Student: The target is a bacterial Rrf2 family transcriptional regulator: MQLTMHTDYALRVLLYLAHFPDRRIGTREISTAYGISKNHLVRVVQTLAENGFVHATVGRSGGVELRRAPKDICIGDVVRATEASFRLVECHDAVNNTCPIVPVCGLKGLLDTALAAFLAELDKQTLASLVEPRSRGKFVQLVSH

The starting minibinder is: SRRRYRRKIRRLARRAFRMIRRLVRSGKMSPVMAEHYRRYIRRLARQGMAGALNNAINIFSQLLYQEAQ

Computed backbone of the complex, before any changes:
Amino acid sequence: MQLTMHTDYALRVLLYLAHFPDRRIGTREISTAYGISKNHLVRVVQTLAENGFVHATVGRSGGVELRRAPKDICIGDVVRATEASFRLVECHDAVNNTCPIVPVCGLKGLLDTALAAFLAELDKQTLASLVEPRSRGKFVQLVSH
Amino acid sequence: SRRRYRRKIRRLARRAFRMIRRLVRSGKMSPVMAEHYRRYIRRLARQGMAGALNNAINIFSQLLYQEAQ
Repeated sequence: MQLTMHTDYALRVLLYLAHFPDRRIGTREISTAYGISKNHLVRVVQTLAENGFVHATVGRSGGVELRRAPKDICIGDVVRATEASFRLVECHDAVNNTCPIVPVCGLKGLLDTALAAFLAELDKQTLASLVEPRSRGKFVQLVSH
Repeated sequence: SRRRYRRKIRRLARRAFRMIRRLVRSGKMSPVMAEHYRRYIRRLARQGMAGALNNAINIFSQLLYQEAQ
């Protein structure tokens, strides 16, 4: 299983914003800090704003900021909002499934249980748990030029 | 108003729960995954996240109707 680039970048945006809670952050700053495409970040920020994780303001003094406190941002919820589907094997795709043993196959049930466990682990974490005071100074140093 | 917004949130959450029920009854979502999505919908509703509730409904609609055709 591989999370999409969209989800990876969404988590990185939220992590960055959580380390700089007192100001709006331009997408160019985040693009430069992580070395990722500004065009991808614009789409990611739009998804996060539509789902209520960030507030984005246009214009010269515009930028992106968290709309919710980091302690209220569940990591599993971000992943669910940014992943369209979780396919592990052919039988997770009911339209394109060609497996002949689907009616009696326990594999789908096992993999659904594994996917549920993956999400359950992410649900134990908030954005706040990823931004510890001790590591904040190092993060700021690493992204500052 | 905050009262109208809370009614919108409750309406969106109820719609999402009905769609999860349909997905389970049609065999398109396992009971295990349905329980995890119900927890997600409850969290979104508690936090007043109308945009995320709409997104979840859109995802569930794609699962229900694309695969039904």

Tutor: All structures here are computer models, and every effect on binding is predicted from them rather than measured.

Student: What does H36->F + N55->Y + E67->I do in the first step?

Tutor: It ranks far worse, with no reliable complex emerging. Binder H36 rests against target A116 and A120, N55 hydrogen-bonds to target N51 and the A81 backbone, and E67 only grazes target V95. A bulky tyrosine may disrupt the bonds at 55, but the mutations can't be judged separately.

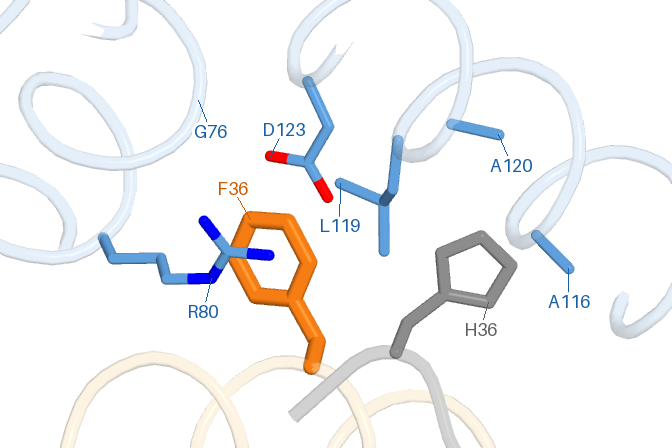
H36->F near target A116, L119 and A120, with the old side chain gray, the new one orange and target residues blue. Dashes in these pictures mark polar contacts in a single prediction; only those that persist from model to model count as bonds in the text.

Student: What about R43->E + M49->E?

Tutor: That is expected to hurt badly, and the binder finds no convincing position. Its R43, on helix 2, forms salt bridges with target D77 and D123, while loop residue M49 lies against target F53 and R68. Glutamates would plausibly bring repulsion to the first site and remove hydrophobic contact from the second.

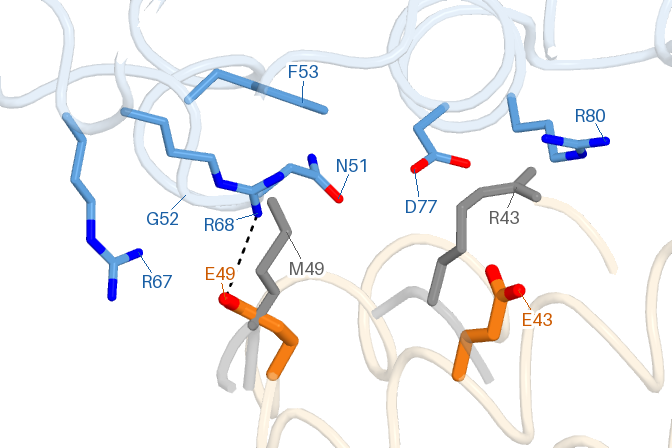
R43->E + M49->E with target F53, R68, D77 and R80.

Student: And M33->V + H36->D + G51->N?

Tutor: The modelled interaction gets much weaker, leaving no trustworthy arrangement. Binder M33 and H36 cover a nonpolar patch at target L115, A116 and A120, and G51 skims target E50 and N51. Shorter reach at 33, charge at 36 or crowding at 51 could each contribute.

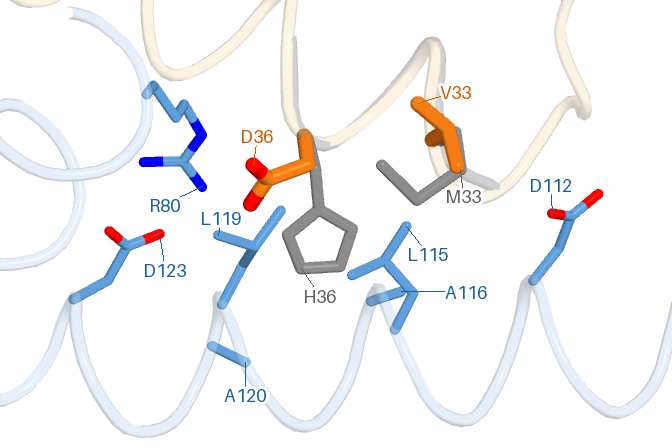
M33->V + H36->D, laid onto the parent's pose, near target L115, A116 and A120.

Student: How does V32->I + R43->K + N55->M fare?

Tutor: Far worse than the parent sequence, with no dependable docking. Binder V32 has only slight contact with target D112 and A116. Lysine keeps the charge at 43 but lacks arginine's broad tip for bridging aspartates, and methionine lacks the amide of N55. Either loss might matter.

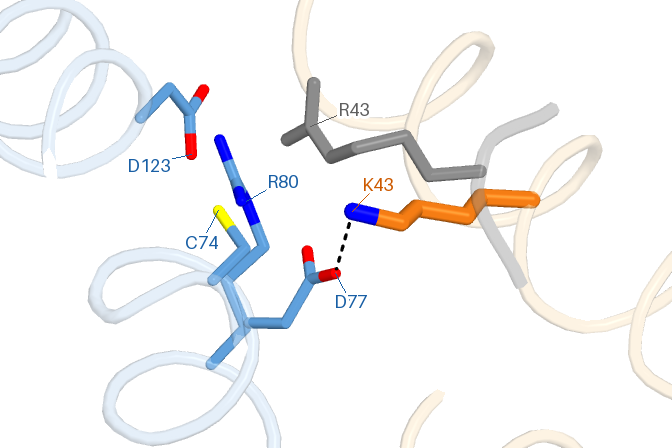
R43->K among target C74, D77, R80 and D123.

Student: What happens with E67->D alone?

Tutor: The ranking is about the same, so the starting design remains the parent sequence. Either acid, in the binder's tail, just brushes target V95, so there seems little to gain or lose.

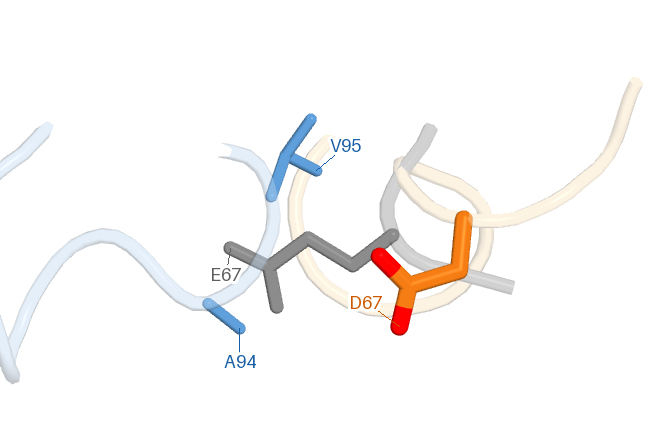
E67->D beside target A94 and V95.

Student: And N55->L alone?

Tutor: It is predicted to impair binding severely, and no credible complex forms. Leucine is close to asparagine in size, but its side chain can't hydrogen-bond to target N51 or the A81 backbone. I infer that this spot on binder helix 3 needs a polar group, which also fits the earlier tyrosine and methionine variants.

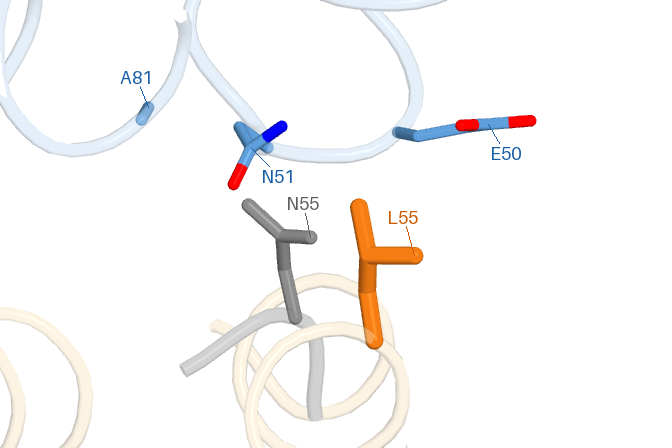
N55->L near target E50, N51 and A81.

Student: What comes of Y37->E + Y40->H?

Tutor: The modelled interaction gets much stronger, and this becomes the parent sequence. On binder helix 2, Y37 leans on target R80, and Y40 on D77 and R80. Now E37 forms salt bridges with target R80 and R87, while H40 keeps the tyrosine's neighbors and adds a hydrogen bond to D77. Matching these charged residues with polar partners probably explains the gain, though neither mutation is isolated.

The binder also shifts. Its M33 reaches target L119, while R43 and N55 lose some close packing against target D77 and N51, respectively.

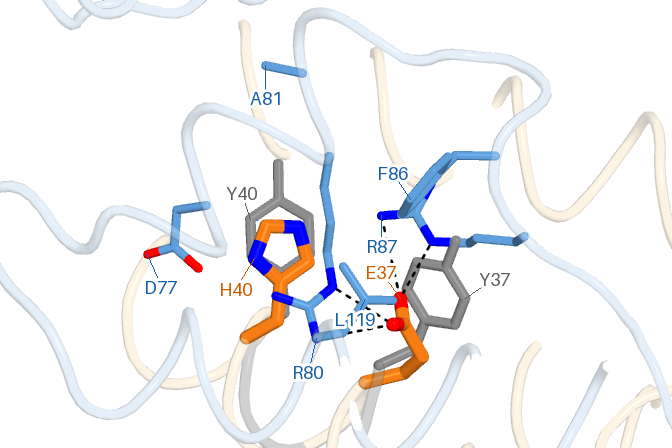
Y37->E + Y40->H with target D77, R80 and R87.

Student: With that parent sequence, what does H36->T do?

Tutor: It ranks better and is carried forward. Binder H36 presses on target A120, whereas threonine makes only light contact with R80, A116, L119, A120 and D123. Elsewhere, binder S30 gains a hydrogen bond to target D112, and N55 loses its bond to target N51. A smaller side chain may let the helix settle more comfortably, although the contacts don't establish that.

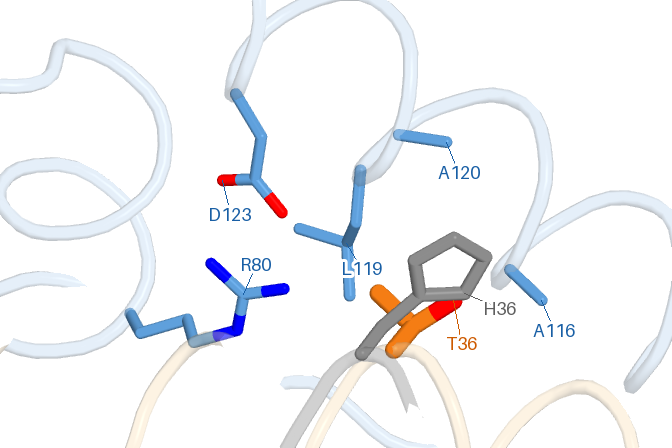
H36->T near target R80, A116, L119, A120 and D123.

Student: How about V32->W + E67->D?

Tutor: The pair is expected to hurt a great deal. Binder V32 hardly meets target A116, while tryptophan lies against T113, A116 and A117. Position 67 has no lasting contact either way, and E67->D was neutral earlier, so suspicion falls on tryptophan. The contacts don't explain the loss, but they show that touching more of the target needn't help.

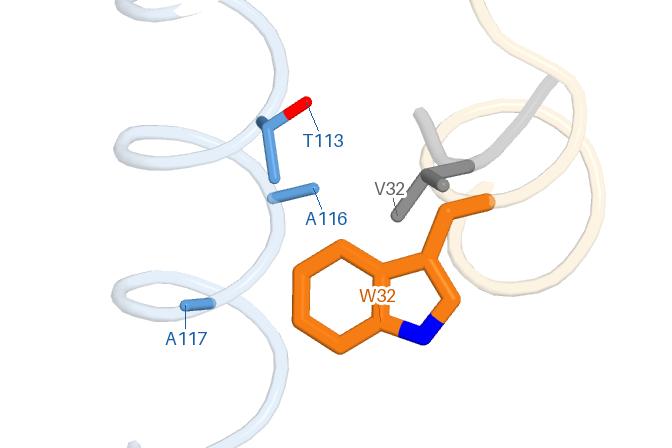
V32->W against target T113, A116 and A117.

Student: What is the outcome for G51->N + A52->L?

Tutor: It ranks far worse, with no reliable placement. These small residues on binder helix 3 face the target closely, G51 grazing target E50 and N51, and A52 nestling against that same asparagine. Enlarging them may push the helix away.

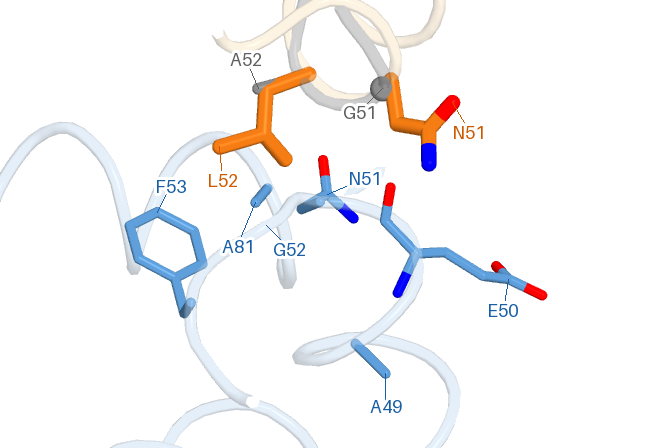
G51->N + A52->L, laid onto the parent's pose, near target E50, N51 and A81.

Student: And M29->N + S30->H + E67->S?

Tutor: Predicted binding is much impaired, and the complex becomes uncertain. Binder S30 hydrogen-bonds to target D112 through both backbone and side chain, M29 skims that residue, and E67 has no steady partner. Histidine may not fit where the small hydroxyl does, but the other mutations could share the blame.

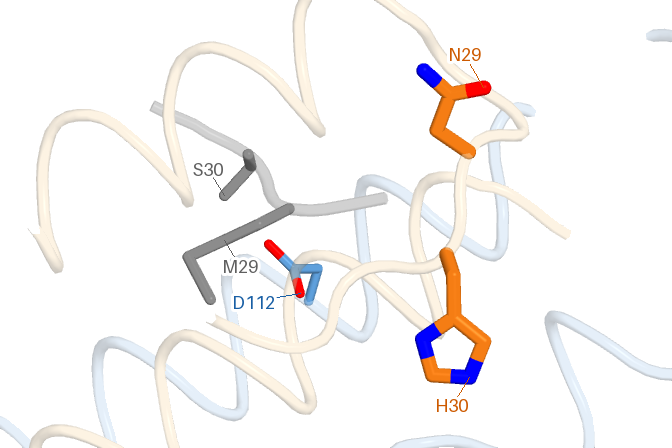
M29->N + S30->H, laid onto the parent's pose, beside target D112.

Student: What does V32->A do by itself?

Tutor: The modelled interaction weakens sharply, with no convincing docking left. Binder V32 only brushes target A116, so its contacts don't account for this. Since the tryptophan variant also fares poorly, valine's size or shape may matter at the start of helix 2.

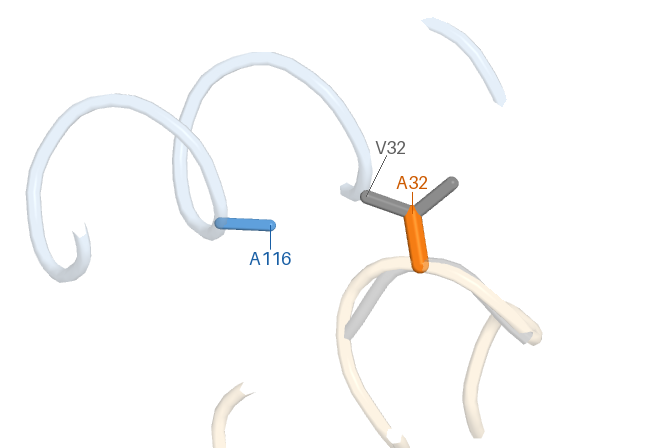
V32->A, laid onto the parent's pose, beside target A116.

Student: What about L23->A?

Tutor: The ranking hardly moves, and the mutation isn't kept. Neither residue, on binder helix 1, has sustained contact with the target. Binder L63 picks up a contact with target V89, without evident benefit.

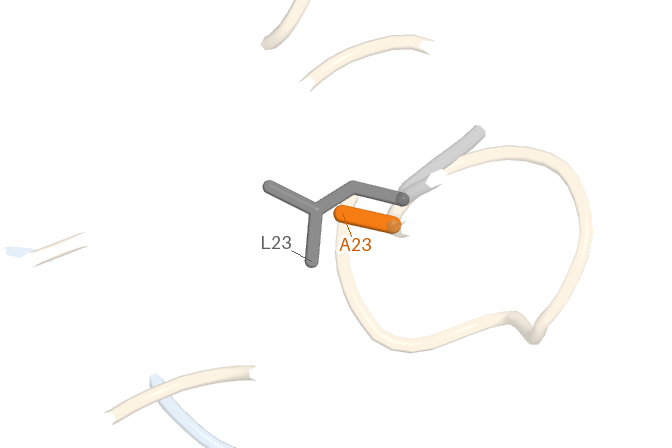
L23->A, with no target residue close enough to draw.

Student: And I59->M?

Tutor: It is expected to make little difference, so the parent sequence stays. On binder helix 3, isoleucine sits against target A84, and methionine against F86 instead. That looks like an even trade of nonpolar contacts.

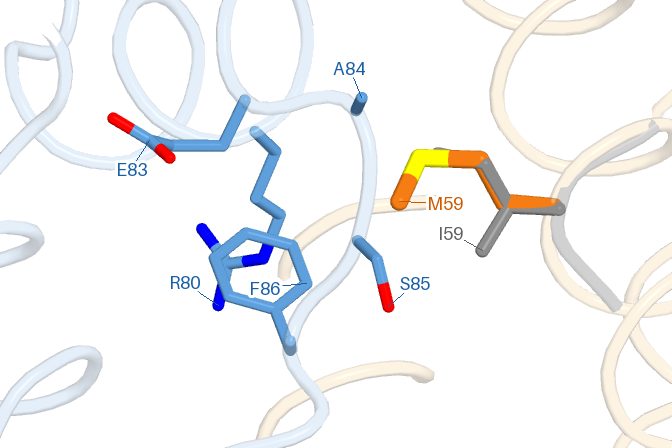
I59->M near target E83, A84 and F86.

Student: How does K28->H + V32->R + R43->K rank?

Tutor: Far worse, and no dependable complex is found. Binder K28 and V32 only skim target K108 and A116, respectively, while R43 bridges target D77 and D123. Lysine may again be a poor substitute, but position 32 is sensitive by itself, so the cause is unresolved.

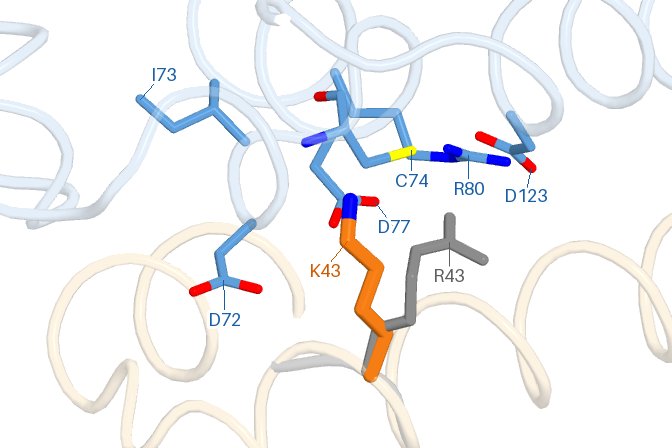
R43->K, laid onto the parent's pose, among target C74, D77, R80 and D123.

Student: What happens with H40->E?

Tutor: It is predicted to impair binding greatly, and the binder has no reliable seat. Its H40 hydrogen-bonds to target D77 and rests against R80. Glutamate might seem to suit the arginine, but it would put a negative charge beside the aspartate, probably replacing a bond with repulsion.

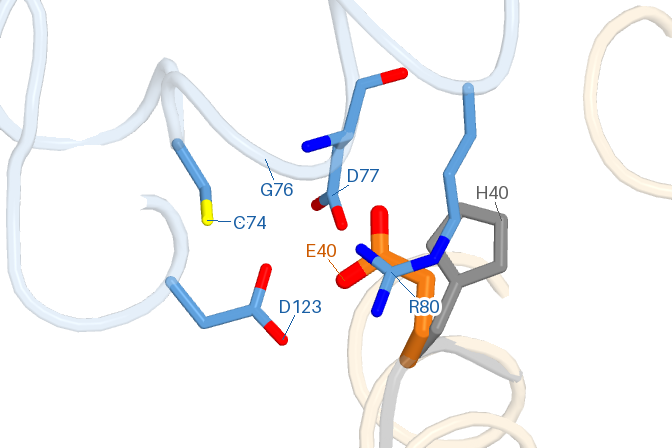
H40->E, laid onto the parent's pose, near target D77, R80 and D123.

Student: And H40->E + E67->S?

Tutor: This too ranks far worse, without a credible complex. Binder E67 has no steady target contact, and removing its charge brings no rescue. Losing the histidine beside target D77 appears sufficient to explain the result.

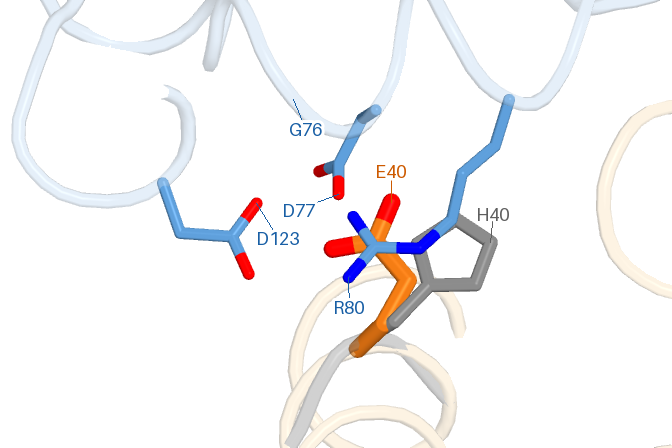
H40->E, laid onto the parent's pose, with target G76, D77, R80 and D123.

Student: What does Y5->H + R39->A + I59->K do?

Tutor: It is expected to help, and all three are kept. Binder positions 5 and 39 have no lasting target contact before or after. At 59, isoleucine's contact with target A84 gives way to lysine hydrogen bonds with the backbone of R80 and E83. Binder T36 also settles against target L119, and N55 regains its bonds to target N51 and the A81 backbone.

Lysine can donate bonds to backbone carbonyls, as isoleucine and methionine side chains cannot. That makes it a plausible contributor, though no variant separates it from the other mutations.

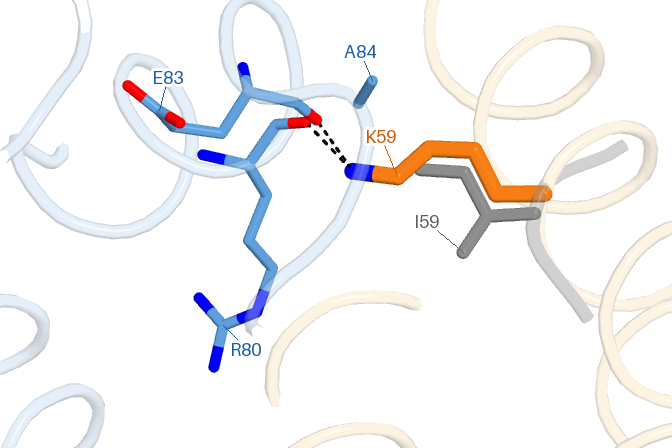
I59->K beside target R80, E83 and A84.

Student: Which design comes out best overall?

Tutor: That one, with Y5->H + H36->T + Y37->E + R39->A + Y40->H + I59->K. It ranks far better than the start, and its interface is confidently predicted. The sequence is: SRRRHRRKIRRLARRAFRMIRRLVRSGKMSPVMAETERAHIRRLARQGMAGALNNAINKFSQLLYQEAQ

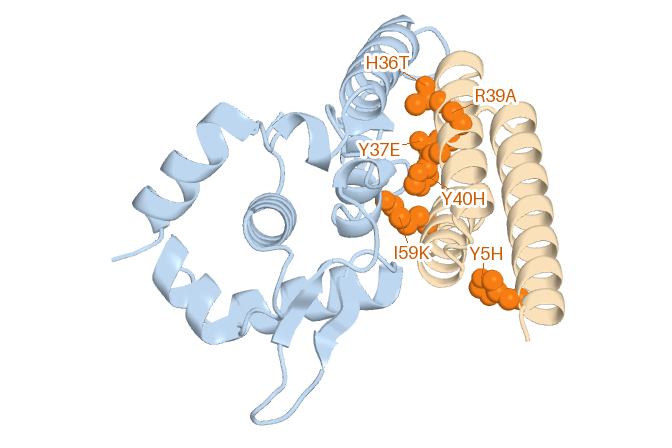
The whole final complex, with the target pale blue, the binder pale orange and side chains that differ from the start as orange spheres.

Student: So what does this target want from a binder?

Tutor: The predictions favor a helix 2 that matches the target's mixed charges: an acid at 37 for target R80, a histidine at 40 to hydrogen-bond with D77, and an arginine at 43 for D77 and D123. Beside these, they favor hydrophobic M33 and compact T36 against the target patch of L115, A116 and L119, with valine kept at 32.

Further along, binder Q47 bonds to the target at R68 and D72, and M49 covers target F53 and R68. On helix 3, the favored pattern is small residues at 51 and 52, asparagine at 55 for target N51 and A81, and probably lysine at 59 for the target backbone.

The clearest things to avoid are glutamate at 40, leucine at 55 and alanine at 32, each predicted to be very damaging alone. Replacing R43 or S30, or adding bulk at 32, 51 or 52, also looks risky, though that evidence comes only from combined mutations.